# Mutations in a minibinder against a Geomonas DUF4402 domain-containing protein

Target, a DUF4402 domain-containing protein from Geomonas: MRAHGLRATLGSAILALGCMTAATAFAAPTSVTKNQDFDFGRVVGGAGRSGTITVTPAGSRTYSGNVLPLGTTFTAARFTITGNVGKAYTLTLPANVNMNAGADQMTVTAITSSIPLTGIIPAGGAVSFSVGGTLNVGAAQRNAPYSGSMNISVK

Starting binder: QSSSTITRSADGTITITGSPSVRVYNAADYARDLSGYSDEEIRRRIRALLRELGLDPKAVDNFELRRSLEGLLMFLAKEKAAQQ

A model of the two together, with the target as the first chain:
Amino acid sequence: MRAHGLRATLGSAILALGCMTAATAFAAPTSVTKNQDFDFGRVVGGAGRSGTITVTPAGSRTYSGNVLPLGTTFTAARFTITGNVGKAYTLTLPANVNMNAGADQMTVTAITSSIPLTGIIPAGGAVSFSVGGTLNVGAAQRNAPYSGSMNISVK
Amino acid sequence: QSSSTITRSADGTITITGSPSVRVYNAADYARDLSGYSDEEIRRRIRALLRELGLDPKAVDNFELRRSLEGLLMFLAKEKAAQQ
Repeated sequence: MRAHGLRATLGSAILALGCMTAATAFAAPTSVTKNQDFDFGRVVGGAGRSGTITVTPAGSRTYSGNVLPLGTTFTAARFTITGNVGKAYTLTLPANVNMNAGADQMTVTAITSSIPLTGIIPAGGAVSFSVGGTLNVGAAQRNAPYSGSMNISVK
Repeated sequence: QSSSTITRSADGTITITGSPSVRVYNAADYARDLSGYSDEEIRRRIRALLRELGLDPKAVDNFELRRSLEGLLMFLAKEKAAQQ
């Protein structure tokens, strides 16, 4: 008949331990750093026909249509996620980025990453990656420097 | 050191803003500067440019590319003069 008292005592202890473990859950990424802004370089276009420039996350560049790149200076964007080793991350990229020079606009599309959009924070607590995309140059694109805002999210 | 803005939301999402850039030259603006050049000289220089780009020199007769190549040719000439 003495076993009934011990069962009740053990039940209370188990609940207390469960509460402590639940309090330690937190987000895997703790920081993100921009190492390099995306730079399509210098391009010639806008002579009555449209074209594209594509920079891949691996750092290659292609072009199509009525657009020609100048020189060899260009780079994909580069970032570093820092976080808790072994925890998951989710990377969200914009579908489009507007590039502006006053009222004049182009878009960047087909925005891609060198790492999967979902994954695990590796040993060392950081993962670096590159972001590429396709610049769409209009048929009458104004002679100007263009810039935009590219929002990258991780959780 | 990053110059971008970092935003942290209550759900643990971290957002960073990059600043993508490009310098666009409108080929038509530079192609107007060719008024003093013969067609033979323009074609000769475009063929040389096409060879440097790894493209077929016969593309000098491609009307879709011709104006962009003229603009690029004149742009490169202007850049060379400015570097002297």

Nothing was tested experimentally, and all structures and changes in binding are model predictions.

1. Mutating binder leucine 55 to aspartate left predicted affinity essentially unchanged, and the starting design remained the baseline. The loop leucine had only grazed target Tyr63, and the aspartate found no stable partner, so little was lost or gained.

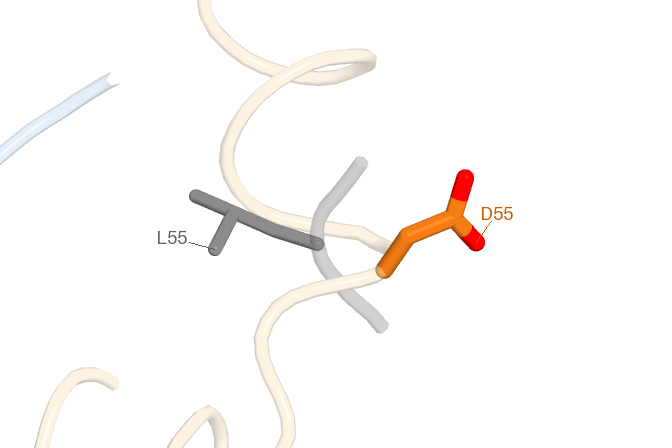
Leucine 55 to aspartate, with the old binder overlaid on the new pose (old side chain gray, new orange; target residues, blue in close-ups, are too distant to appear). Only one of the repeated predictions is pictured each time, with dashes for its possible hydrogen bonds; the discussion ignores those that don't recur across predictions.

2. With glycine 18 to phenylalanine and valine 22 to alanine, predicted affinity rose, and this candidate became the baseline. In the binder's second strand, Phe18 kept glycine's backbone pairing with target Met150 and added packing against target Lys34, Phe38, Phe79, Met150 and Ile152. In the third strand, Ala22 gave up valine's hydrophobic contacts but stayed paired with target Tyr146. Filling the greasy site at position 18 plausibly outweighed that loss.

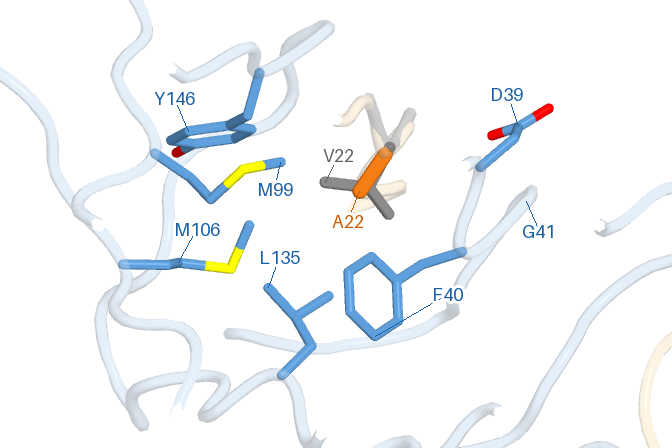
Valine 22 to alanine, with target Phe40, Met99, Leu135 and Tyr146.

3. The candidate combining glycine 12 to alanine and asparagine 26 to aspartate was expected to be a weaker binder and was dropped. Position 12 stayed peripheral. Binder Asn26 had donated a hydrogen bond to the backbone of target Gln141, which aspartate cannot do. Its packing against target Gly46 and Ala47 also disappeared, making position 26 the likelier cause.

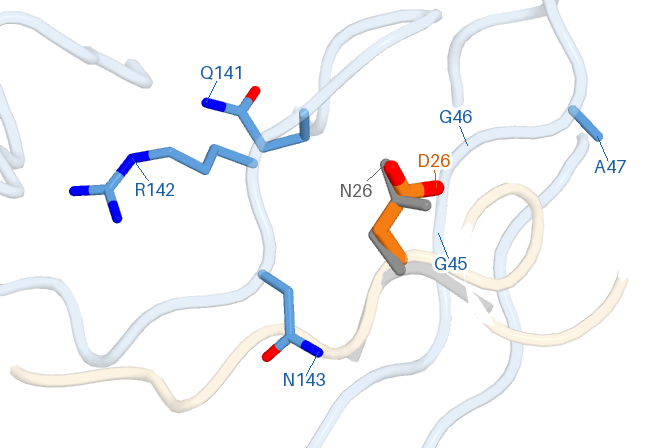
Asparagine 26 to aspartate, with target Gly46, Ala47, Gln141 and Asn143.

4. Glutamate 64 to tyrosine made no appreciable difference to predicted binding, and the baseline stood. Neither side chain at this binder loop position engaged the target steadily.

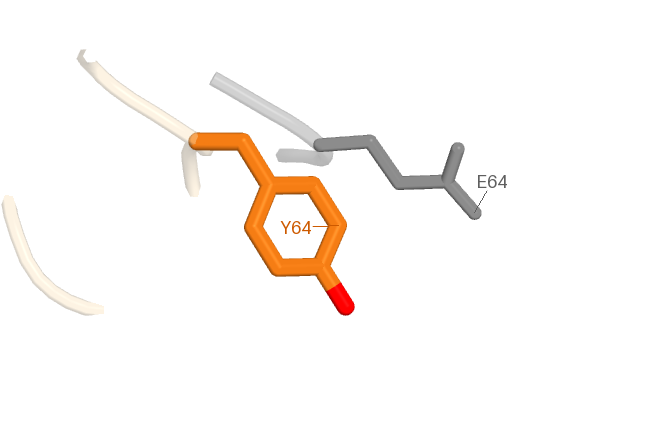
Glutamate 64 to tyrosine, with no target residue near enough to show.

5. Arginine 8 to glutamine, phenylalanine 18 to methionine and alanine 22 to valine together held predicted affinity level and were not adopted. Binder Gln8 lost arginine's hydrogen bond to the backbone of target Thr30. Met18 covered much of phenylalanine's site but missed target Ile152, while Val22 recovered its packing on target Phe40, Val43, Met99, Leu135 and Tyr146. Gains and losses may have cancelled.

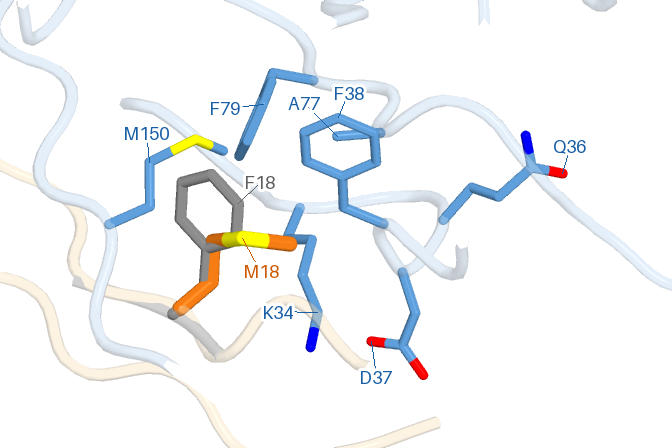
Phenylalanine 18 to methionine, with target Lys34, Phe38, Phe79 and Met150.

6. Serine 21 to threonine, alanine 22 to valine and glutamate 40 to alanine gave comparable predicted binding, leaving the baseline in place. Binder Thr21 preserved serine's backbone pairing and its hydrogen bond to target Asp39, and position 40 lay away from the interface. Valine's restored packing brought no net benefit, suggesting that position 22 tolerated either small hydrophobic residue.

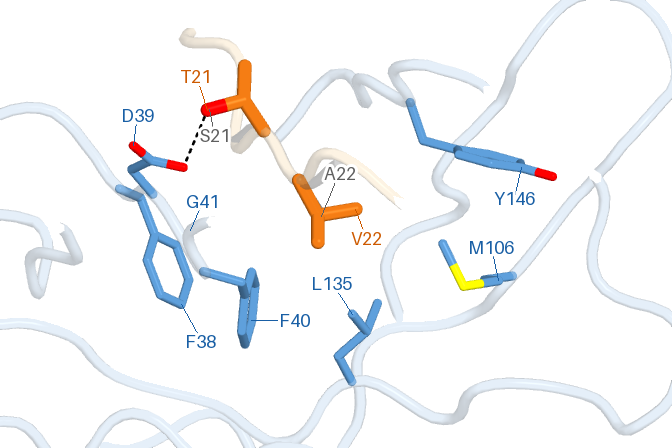
Alanine 22 to valine and serine 21 to threonine, with target Asp39, Phe40, Leu135 and Tyr146.

7. Valine 24 to leucine, leucine 55 to aspartate and serine 68 to aspartate were predicted to boost binding greatly, and all entered the baseline. The longer Leu24, in the binder's third strand, added target Val43 and Val137 to its contacts with Met106, Gln141 and Tyr146. Binder Asp55 now touched target Leu70 and hydrogen-bonded to the Gly71 backbone, whereas helical Asp68 had no stable partner. Fuller hydrophobic packing at 24 was a plausible contributor, since Asp55 alone had been neutral earlier, but the effects were not separated.

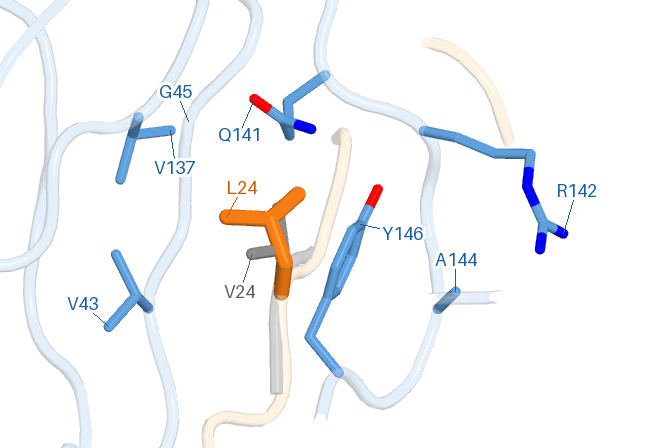
Valine 24 to leucine, with target Val43, Val137, Gln141 and Tyr146.

8. Phenylalanine 18 to leucine, alanine 27 to leucine and phenylalanine 63 to tryptophan made predicted affinity fall steeply, and were discarded. Binder Leu18 no longer reached target Phe38 or Ile152, and Trp63 lost phenylalanine's packing on target Val67 and Leu68. Leu27 gained contact with target Val44, apparently too little to compensate.

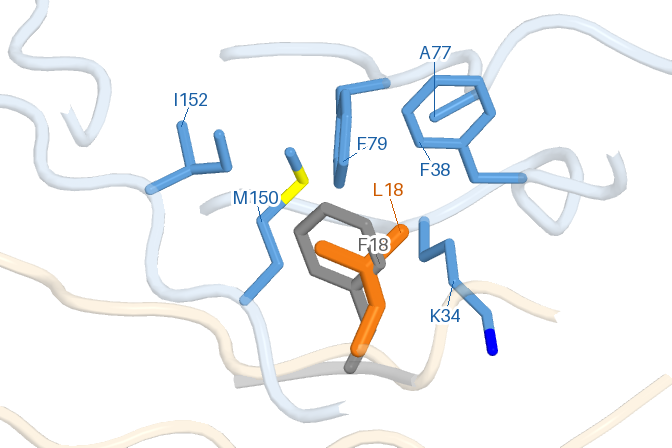
Phenylalanine 18 to leucine, with target Phe38, Phe79, Met150 and Ile152.

9. Threonine 17 to valine with phenylalanine 63 to lysine yielded a candidate expected to be a much weaker binder, so the baseline was kept. Binder Val17 lacked the hydroxyl that had bonded to target Asn151, and charged Lys63 abandoned the nonpolar patch at target Val67 and Leu68. Both Phe63 replacements had thus lost this patch, though neither was tested alone.

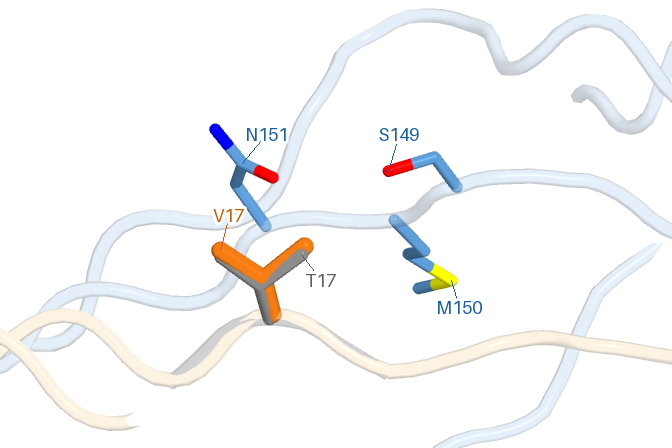
Threonine 17 to valine, with target Ser149, Met150 and Asn151.

10. Proline 20 to leucine and aspartate 55 to leucine were predicted to diminish binding sharply and were rejected. Binder Leu20 reached target Val97, but neighboring Phe18 lost contact with target Phe38, perhaps because proline had shaped the link between the two strands. Leu55 also forfeited the contacts with target Leu70 and Gly71.

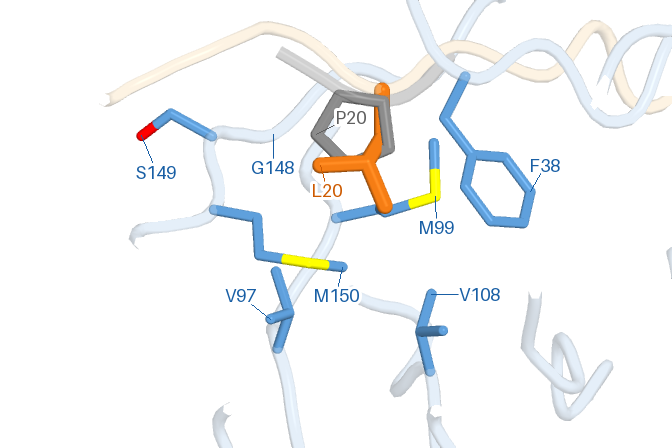
Proline 20 to leucine, with target Phe38, Val97, Met99 and Met150.

11. After glycine 12 to isoleucine and asparagine 26 to lysine, predicted affinity fell heavily, and the baseline was retained. The complex could not be modelled reliably, so the new contacts were unknown. Either larger side chain might have fitted poorly, including lysine where binder Asn26 had bonded to the backbone of target Gln141.

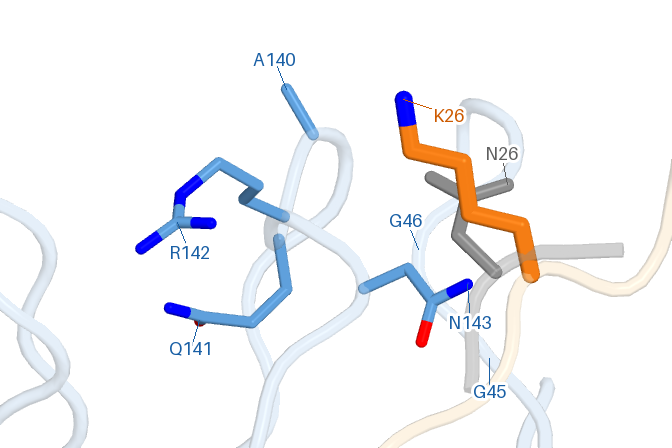
Asparagine 26 to lysine, with target Gly46, Gln141 and Asn143.

12. Arginine 66 to aspartate alone was predicted to diminish binding severely and was not kept. In the binder's third helix, the arginine had no steady target partner, and aspartate merely brushed target Ala47. Binder Asp55 lost its hold on target Leu70 and Gly71, hinting at an indirect shift, but local contacts did not explain the result.

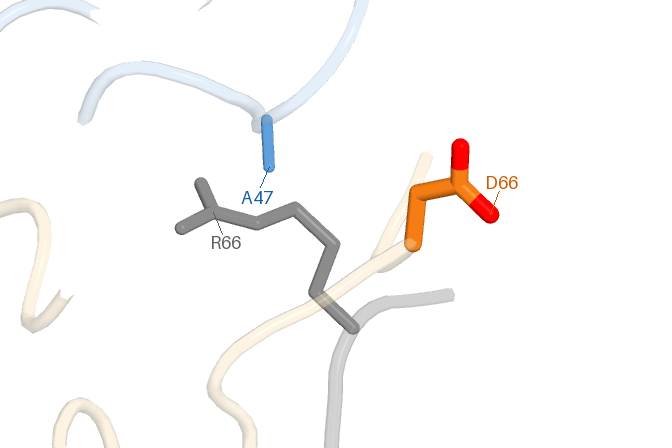
Arginine 66 to aspartate near target Ala47, with the old binder overlaid on the new pose.

13. Glutamine 1 to methionine plus isoleucine 14 to valine produced a large fall in predicted affinity, and both were set aside. Binder Met1 traded a hydrogen bond to the backbone of target Asn35 for broader packing. In the second strand, Ile14 had covered target Pro29 through Val32, whereas the shorter valine packed only against Ser31, probably leaving this site underfilled.

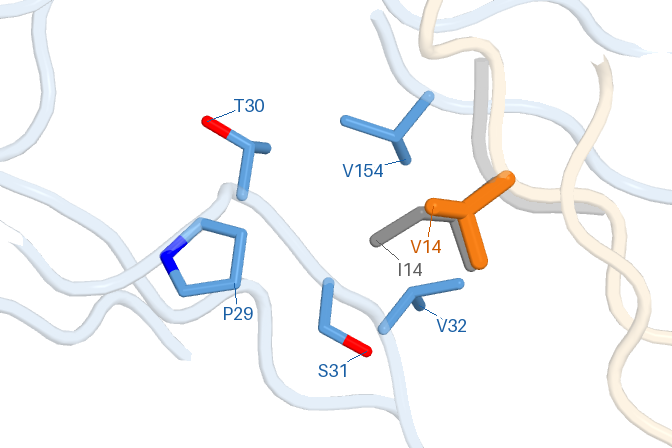
Isoleucine 14 to valine, with target Pro29, Thr30, Ser31 and Val32.

14. Lysine 58 to glutamate was neutral for predicted binding, and the baseline continued. Neither residue in the binder's second helix held a target contact, consistent with tolerance of either charge.

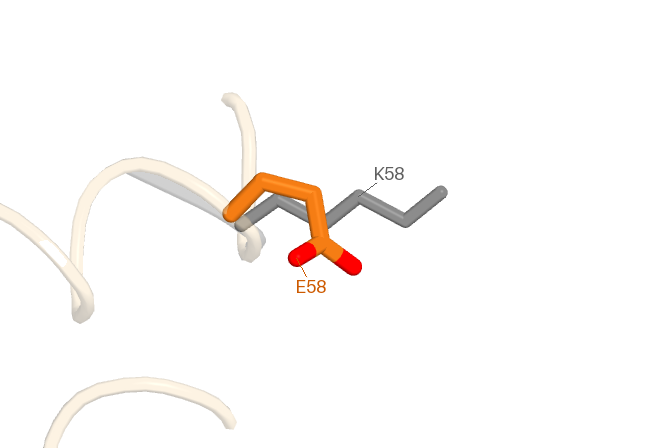
Lysine 58 to glutamate, with no target residue within drawing range.

15. Carrying glutamine 1 to glutamate and alanine 59 to arginine, this candidate was expected to be a weaker binder and went no further. Binder Glu1 lost the bond to the backbone of target Asn35 and may have been repelled by target Asp37. Bulky, charged Arg59 lost alanine's packing on target Leu68.

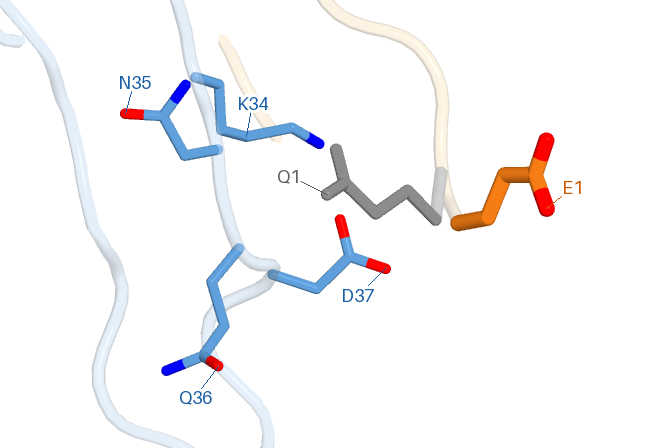
Glutamine 1 to glutamate, with target Asn35 and Asp37.

16. Predicted affinity fell markedly with arginine 23 to glutamate, which was rejected. Binder Glu23 kept its strand pairing and formed a salt bridge with target Arg42. However, it lost arginine's hydrogen bonds to target Asn143 and Ala144 and its packing on Pro145, while binder Asn26 and Tyr30 also lost hydrogen bonds. That network evidently mattered more than the new charge pair.

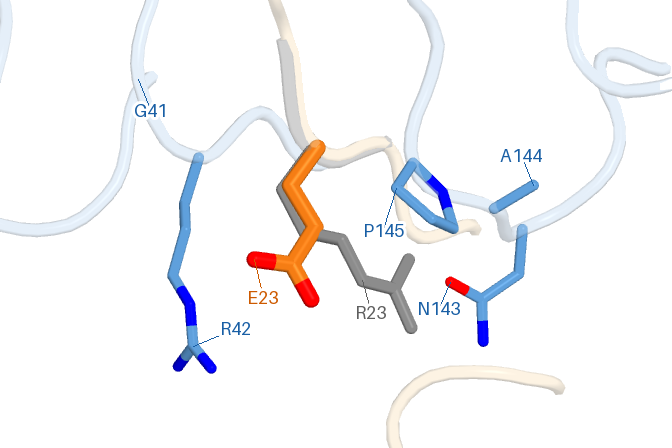
Arginine 23 to glutamate, with target Arg42, Asn143, Ala144 and Pro145.

17. Tyrosine 30 to arginine and leucine 76 to phenylalanine were predicted to diminish binding substantially, so the baseline held. Binder Arg30 lost tyrosine's hydrogen bond and packing with target Asn143. Helical Phe76 gained packing on target Leu68 and Leu70, which either failed to compensate or was itself disruptive.

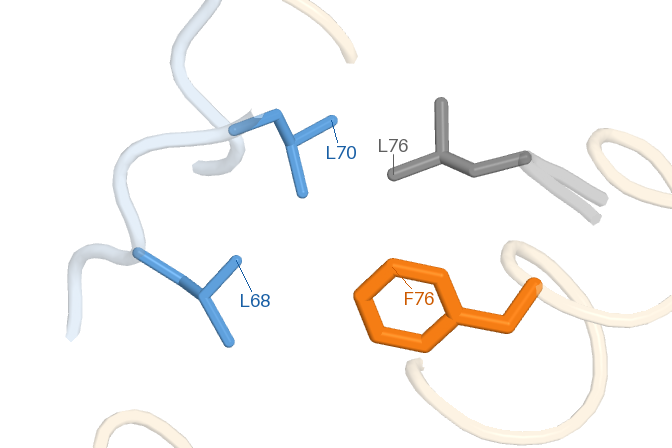
Leucine 76 to phenylalanine, with target Leu68 and Leu70 and the old binder overlaid on the new pose.

18. Isoleucine 16 to valine and aspartate 29 to serine lowered predicted affinity and were not carried forward. Binder Val16 still touched target Val32, Phe79 and Ile152 but no longer Lys34, and Ser29 lost the hydrogen bond to target Asn143. Either shortening could have been responsible.

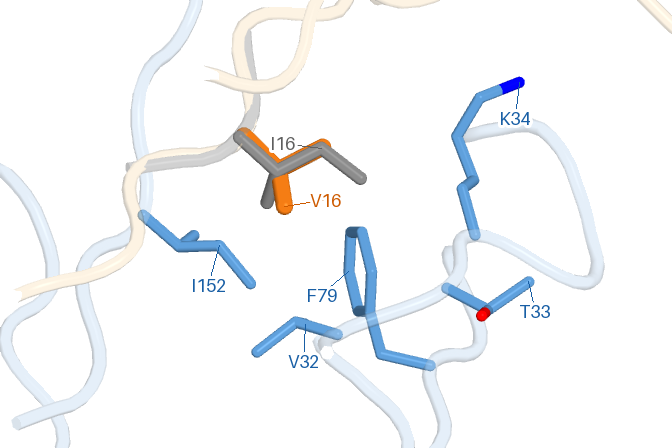
Isoleucine 16 to valine, with target Val32, Lys34, Phe79 and Ile152.

19. Glutamate 64 to aspartate was predicted to boost binding and was adopted. Binder Glu64 had only skimmed target Arg49 in the baseline, whereas aspartate formed a salt bridge, presumably because its shorter chain positioned the charge better. Binder Tyr25 also gained a hydrogen bond to target Arg42. The bond between binder Asp29 and target Asn143 disappeared, suggesting that it was dispensable.

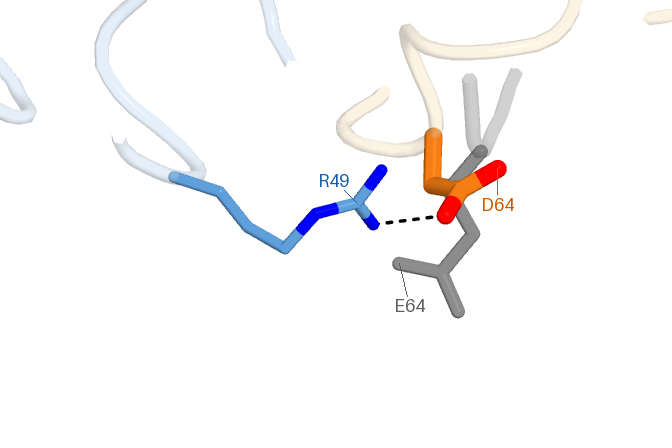
Glutamate 64 to aspartate beside target Arg49, with the old binder overlaid on the new pose.

Candidate 19 was the best overall and was expected to be a far stronger binder than the starting design. It carried Phe18, Ala22, Leu24, Asp55, Asp64 and Asp68 in a confidently modelled interface.

Final binder: QSSSTITRSADGTITITFSPSARLYNAADYARDLSGYSDEEIRRRIRALLRELGDDPKAVDNFDLRRDLEGLLMFLAKEKAAQQ

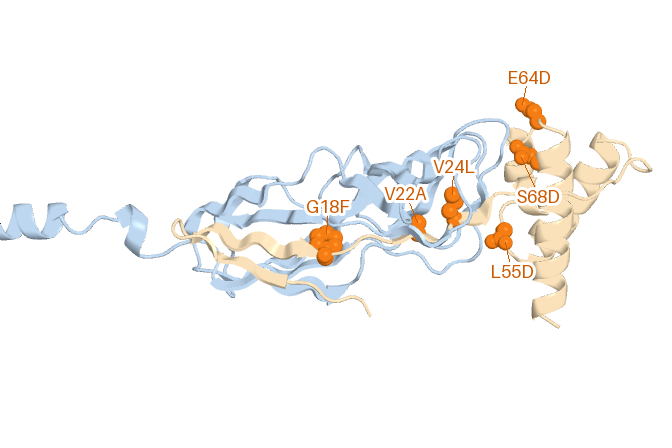
The final complex, with the target pale blue, the binder pale orange and side chains differing from the start as orange spheres.

The predictions favored a binder whose second and third strands paired with the target backbone and filled the adjoining hydrophobic sites. Preferred binder residues were isoleucine at 14 and 16 near target Val32, phenylalanine at 18 against target Phe38, Phe79 and Ile152, proline at 20, and leucine at 24 against target Val43 and Val137. Position 22 accepted alanine or valine. Outside the strands, binder Phe63 and a small residue at 59 suited the patch around target Leu68. Most of these preferences were inferred from combined mutations.

Among polar binder residues, single mutations supported Arg23 beside target Asn143 and Ala144, Asp64 opposite target Arg49, and retention of Arg66. Less directly, the predictions favored hydrogen bonding from binder Thr17 to target Asn151, Asn26 to target Gln141, and Tyr30 to target Asn143. They argued against shortening the hydrophobic side chains at 14, 16 and 18, placing charge against target Leu68, or trading several hydrogen bonds for one salt bridge.